Q: The target is the Nop domain of Xenopus laevis U4/U6 small nuclear ribonucleoprotein Prp31: IAPNLSIIVGASTAAKIMGIAGGLTNLSKMPACNVMLLGAQRKTLTGFSSTSVLPHTGYIYHSEIVQSLPSDLHRKAARLVSAKCTLASRVDSFHENPEGKIGYDLKEEIERKFDKWQE

The starting design is a 75-residue minibinder: PKKEAVRRIAKEMEKYYDPKLVKLAQDAALKYFDEGGSPALEVRLASEAEKLAPDDDGIIIGMLASDLIILAEQQ

Modelled complex:
């Protein structure tokens, strides 16, 4: 359903962020800073953040594409991936590129930056 | 009217982001509307905007450009 988005973050993460956003159209209307936070806990229910999820980490931060990097790069990677997901979701919501070409191009840009960061 | 929304929203973004980065993002978003905007154009403009600064600053500019477009279209 969302081929360009799924190419970037995989079907599992794409389904999670679309689900919490209320569908692809709603996701496509969200700024990237909100997309990055989808699935994040704003505050721990117990008030002890050290015993729960890291702040400002959502489904994208925990996705395989971000987690494949060393941990000191996860924040930067999550921001980049979220920005690209926002672009992909808009392409998919307009029903453009059903073959996923833009998604592949965006993923290649992400991977080139990941490689550059690790030089 | 959409371009005025871009300018208005960009001014609000300057409260949270470096105004230099916001200005560059604003320029990209205005170009999107000048050229009869499409998702493919947005992708190209965001990619070009990212190249205006290294590392995190470039990512921020590209992200803000897309966010300005998204938010302005909802006005």
């Amino acid at each position: 359903i969302a081929p360009n988005l799924s190419i970037i973050v995989g079907a599992s993460t794409a389904a999670k962020i679309m689900g919490i956003a209320g569908g692809l159209t709603n996701l496509s209307k969200m700024p990237a800073c909100n997309v990055m936070l989808l699935g994040a806990q704003r505050k721990t229910l117990t008030g002890f953040s050290s015993t729960s999820v890291l702040p400002h980490t959502g489904y994208i931060y925990h996705s395989e594409i971000v987690q494949s990097l060393p941990s000191d790069l996860h924040r930067k990677a999550a921001r980049l991936v979220s920005a690209k997901c926002t672009l992909a979701s808009r392409v998919d919501s307009f029903h453009e590129n059903p073959e996923g070409k833009i998604g592949y191009d965006l993923k290649e840009e992400i991977e080139r930056k990941f490689d550059k960061w690790q030089e | 009217p959409k371009k005025e929304a871009v300018r208005r929203i960009a001014k609000e973004m300057e409260k949270y982001y470096d105004p230099k980065l916001v200005k560059l993002a604003q320029d990209a978003a205005l170009k999107y509307f000048d050229e009869g905007g499409s998702p493919a154009l947005e992708v190209r403009l965001a990619s070009e905007a990212e190249k205006l600064a290294p590392d995190d600053d470039g990512i921020i500019i590209g992200m803000l450009a897309s966010d300005l477009i998204i938010l302005a279209e909802q006005q």

Where do they meet?

A: On a mostly helical face of the target. Binder helix 3 lies against the target's hydrophobic L87, V91, F94 and I102, with K84 and E109 alongside. Binder helix 4 runs from target K76, R79 and L80 to the stretch from K29 to A32, and both helices reach target R90. Every structure and binding effect described here is computed rather than measured.

Q: Can I order E50N/I60Y/I70L without worrying about losing binding?

A: No, predicted binding drops sharply. In the starting design, binder E50 forms a salt bridge with target K84, I60 grazes target R79, and I70 rests against target K29, M30 and R90. This candidate cannot be placed reliably on the target, so there are no new contacts to compare, and no single swap can be blamed.

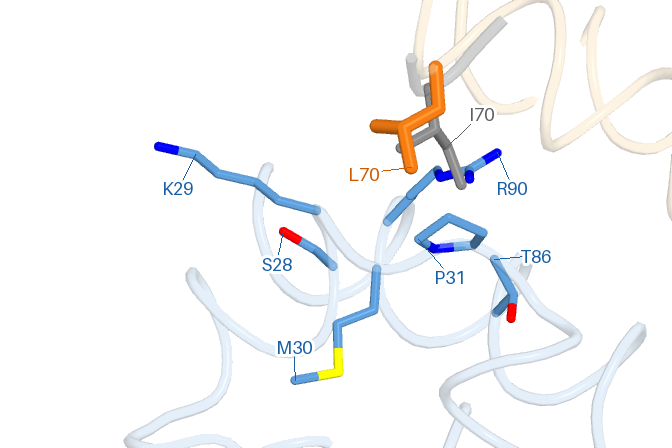
Binder swap I70L is shown near target K29, M30 and R90, with the old side chain gray, the new one orange and target residues blue. Each close-up shows one of several predicted models, with close polar atoms joined by dashes; the discussion ignores those that don't recur across predictions.

Q: Does V43F/D56Q/D67F make it bind the target better?

A: No, it is predicted to bind far worse, with no dependable bound structure. Binder V43 normally sits against target L87 and I102, D56 pairs with target R79, and D67 hydrogen-bonds to the backbone of target A32. Glutamine has no charge, and phenylalanine is bulky and cannot make that hydrogen bond, so any of the swaps could contribute.

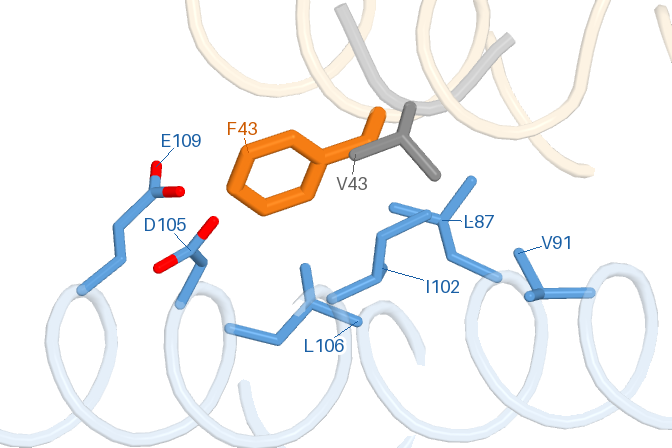
Binder swap V43F is shown with target L87, V91, I102 and L106.

Q: Which way does E12I/S47R/I70V shift affinity?

A: Neither way; predicted affinity is about unchanged. Binder S47 hydrogen-bonds to target E109, whereas R47 forms a salt bridge with it and reaches target L106. The smaller V70 keeps target K29 and R90 but loses M30, and binder position 12 has no lasting contact before or after. A gain and a loss may cancel, or each may be minor. The starting design stays.

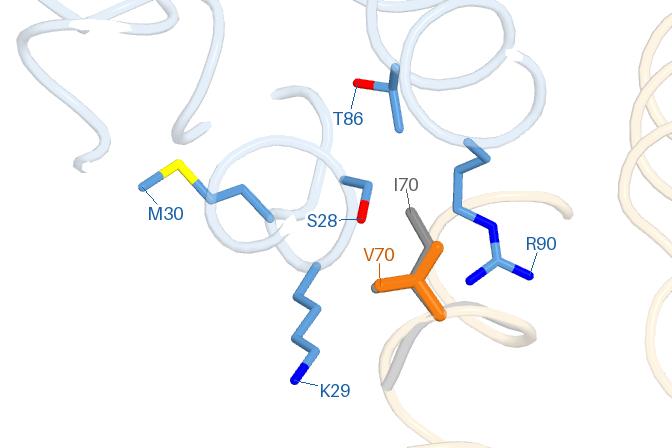
Binder swap I70V is shown with target K29, M30 and R90.

Q: Does A46W/I59V bind more strongly than the best design so far?

A: No, modelled binding weakens. Binder W46 touches target A83 and K84 as well as the L87 that alanine reaches. Binder V59 keeps target R79 and L80 and picks up K113, but gives up K76 and W117. The tryptophan may crowd the interface, or the valine may leave it underfilled; this candidate cannot separate the two.

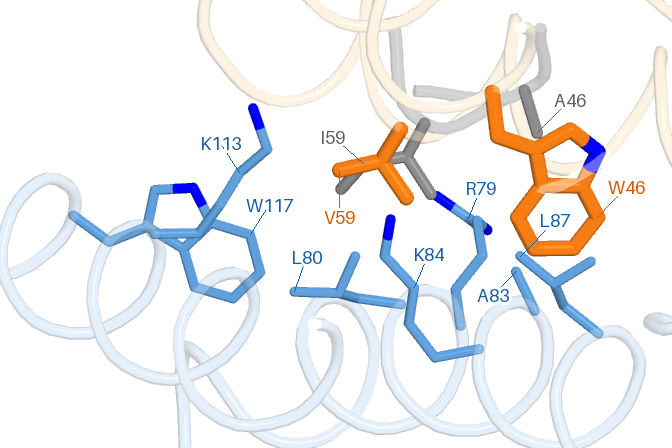
Binder swaps A46W/I59V are shown with target R79, L80, K84, L87 and W117.

Q: Any binding penalty from I60Y/D67V?

A: Yes, a large predicted penalty, and the binder's placement becomes uncertain. Valine cannot replace the side-chain hydrogen bond from binder D67 to target A32, and tyrosine adds bulk where binder I60 only brushes target R79. Both positions also change in earlier candidates that fare badly, so either could be responsible.

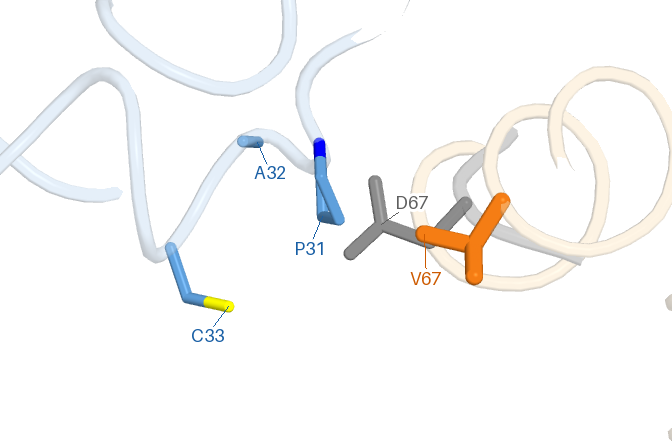
Binder swap D67V is shown with target P31, A32 and C33.

Q: Is binding impaired by P39I/A46V/S47R?

A: No, it is predicted to be slightly enhanced. Binder I39 keeps proline's contacts with target V91, F94 and E96, though not R90, and V46 still meets target L87. Binder R47 again trades a hydrogen bond for a salt bridge to target E109 and lies against L106, while binder Y32 loses its hydrogen bond to target R90. Added nonpolar surface and charge pairing may help, but the credit belongs to the set, which is carried forward as the best design so far.

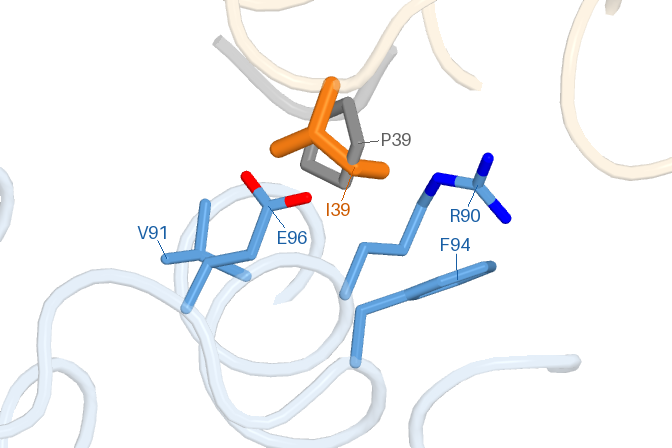
Binder swap P39I is shown with target R90, V91, F94 and E96.

Q: Can I add R47D/I60E/M63W without losing binding?

A: No, binding is expected to drop. Binder D47 puts a negative charge beside target E109, where arginine makes a salt bridge, and loses target L106. Binder E60 does gain a salt bridge to target R79, and W63 trades target A83 for C33 and M36. The charge reversal plausibly outweighs those gains, though it is not tested alone.

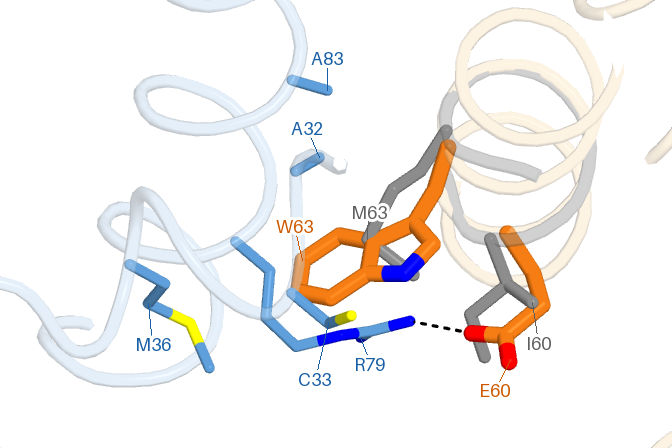
Binder swaps I60E/M63W are shown with target A32, C33, M36, R79 and A83.

Q: Does D55I/D56E make it bind better?

A: No, it binds worse in the prediction. In a binder loop, D55 only skims target W117, while I55 settles against both W117 and K113. Binder D56E moves a salt bridge from target R79 to K76, and binder E50 loses its salt bridge to target K113. Disturbed charge pairing may cost more than is gained, even with new contacts from binder helix 1 to target F48 and S49.

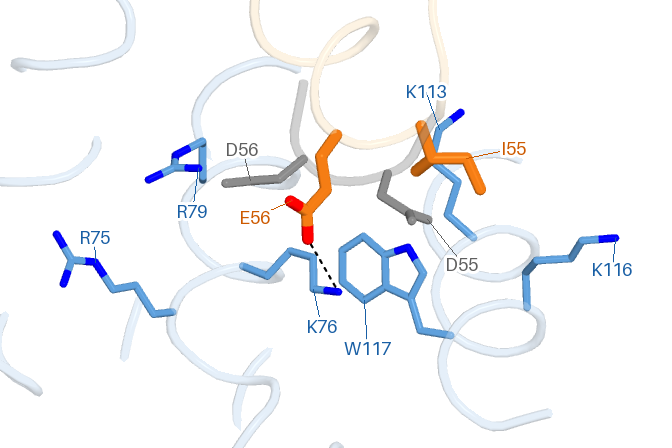
Binder swaps D55I/D56E are shown with target K76, R79, K113 and W117.

Q: In which direction does K2S/L30I move affinity?

A: Upward; predicted affinity rises, and both swaps are kept. They sit in binder helices 1 and 2, and neither position holds a target contact before or after. Elsewhere, binder D56 gains a salt bridge to target K76, I59 shifts from target K76 to K113, and I60 loses its packing against target R79. These contacts do not clearly explain the gain; an effect on the binder's own fold is possible.

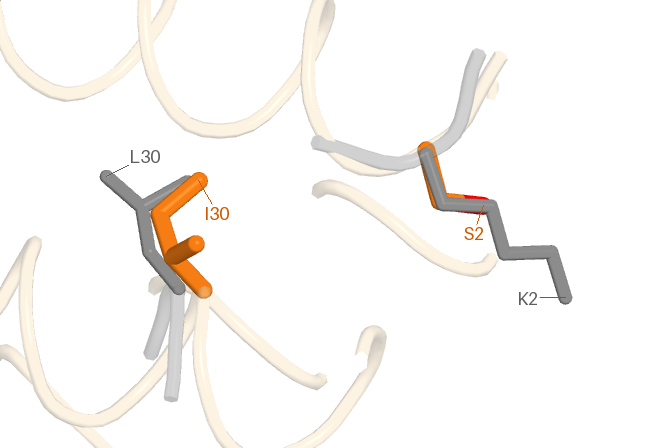
Binder swaps K2S/L30I are shown, with no target residue close enough to draw.

Q: Does K11R give stronger binding than the best design so far?

A: No, computed binding roughly matches it, and the swap is not kept. Neither lysine nor arginine at this spot in binder helix 1 engages the target, and the charge is the same. The contacts lost elsewhere, including the salt bridge from binder D56 to target K76, seem to matter little.

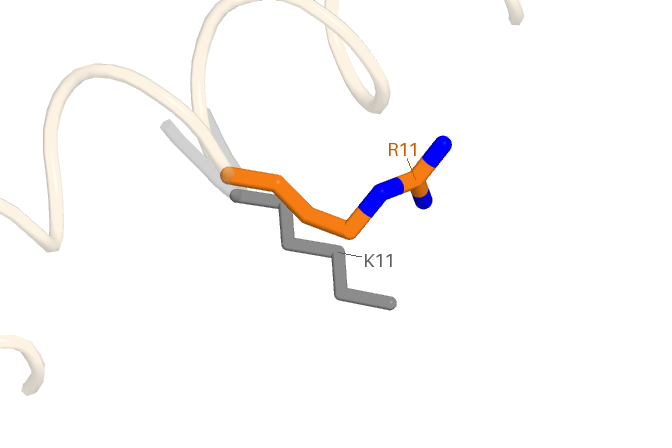
Binder swap K11R is shown, with no target residue near enough to appear.

Q: Is there a binding penalty from E42G?

A: None to speak of is predicted, and no bonus either. In binder helix 3, E42 lies against target L87 and forms a salt bridge with R90, and glycine does neither. Binder Y32 regains its hydrogen bond to target R90, which may compensate. E42 stays in the design, but its salt bridge appears dispensable.

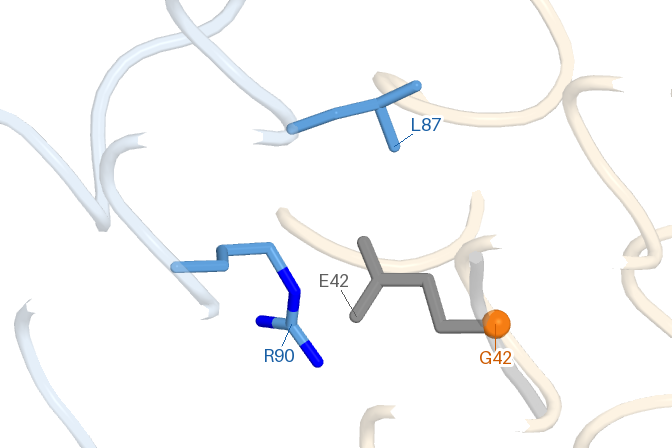
Binder swap E42G is shown with target L87 and R90.

Q: Does D67W impair binding?

A: Yes, predicted binding is severely impaired. Binder W67 still touches target P31 and adds C33, but the hydrogen bond to the backbone of target A32 is gone. Over in helix 3, binder V43 loses target L87 and I102, and R47 loses target L106. This swap stands alone, and it agrees with the candidates carrying D67F and D67V: the position probably needs a small hydrogen-bond acceptor.

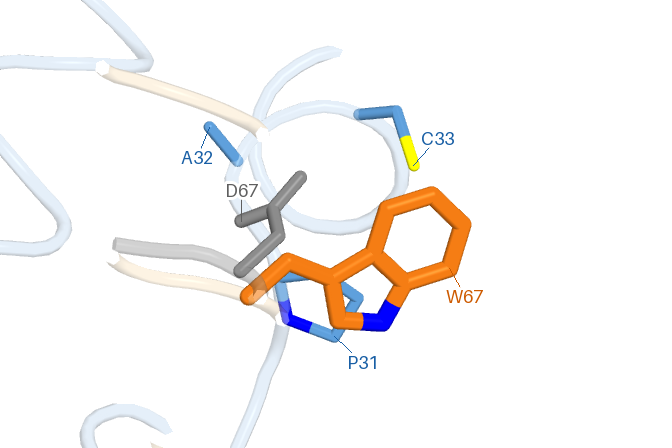
Binder swap D67W is shown with target P31, A32 and C33.

Q: Can I order S66N without risking binding?

A: Yes, binding is predicted to improve, and the swap joins the best design so far. In binder helix 4, S66 just grazes target T86, while N66 also comes lightly against target L87 and R90. The longer polar side chain may fill a gap, though such faint contacts explain the gain only partly. It comes despite losing the salt bridge from binder D56 to target K76.

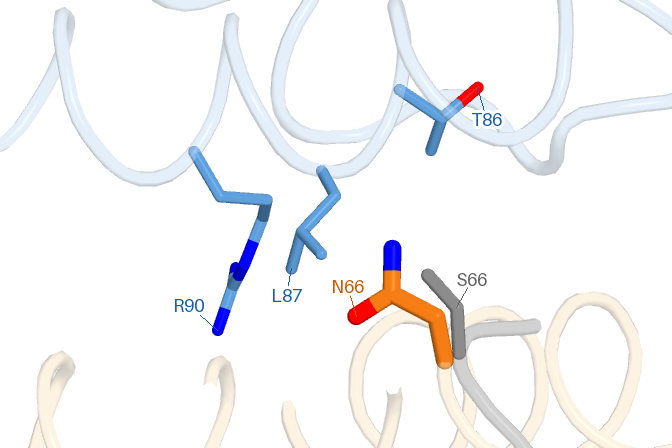
Binder swap S66N is shown with target T86, L87 and R90.

Q: Does V46I make it bind the target better?

A: No, it is modelled to bind worse. Either side chain meets target L87, but with isoleucine, binder V43 loses target L87, R47 loses target L106, and E50 no longer packs against target K113. Binder Y32 and I39 gain contacts with target R90. The extra bulk may nudge helix 3 out of place, which would also fit the candidate carrying A46W.

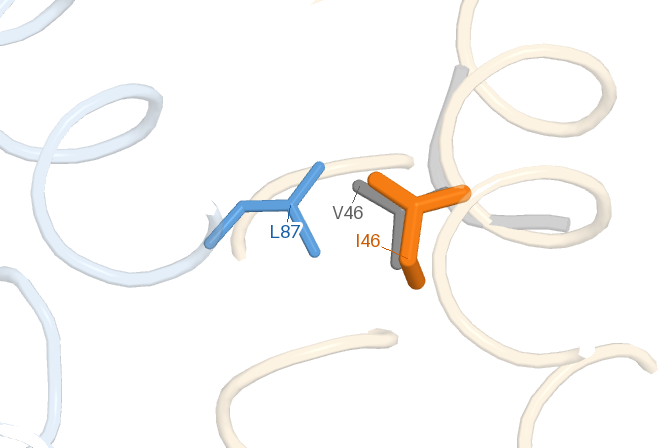
Binder swap V46I is shown with target L87.

Q: Which design comes out best overall?

A: The one carrying K2S/L30I/P39I/A46V/S47R/S66N: PSKEAVRRIAKEMEKYYDPKLVKLAQDAAIKYFDEGGSIALEVRLVREAEKLAPDDDGIIIGMLANDLIILAEQQ

It is predicted to bind far better than the starting design, and its interface is modelled with confidence.

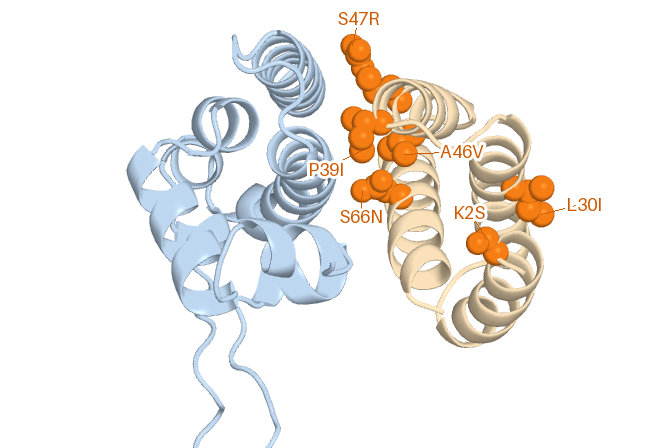
The whole final complex is shown with the target pale blue, the binder pale orange and the side chains that differ from the start as orange spheres.

Q: What does this target want from a binder?

A: Along binder helix 3, the predictions favor moderately sized hydrophobic side chains: I39 against target V91 and F94, V43 against target L87 and I102, and V46 against target L87. Complementary charges lie beside them, with binder R47 pairing with target E109, and binder E50 with target K84 and K113.

Along binder helix 4, they favor aspartate at 67 for the backbone of target A32, and asparagine at 66 near target T86, L87 and R90. Single swaps support those two choices and valine at 46. The best design also keeps nonpolar I59 against target L80, M63 against target A32 and A83, and I70 against target M30 and R90, though their separate contributions are unknown. Away from the interface, binder S2 and I30 are favored as a pair.

The predictions argue against a hydrophobic residue at binder position 67 and against more bulk than valine at 46. More tentatively, since these come with other swaps, they disfavor a negative charge at 47, tyrosine at 60 and replacing binder D56.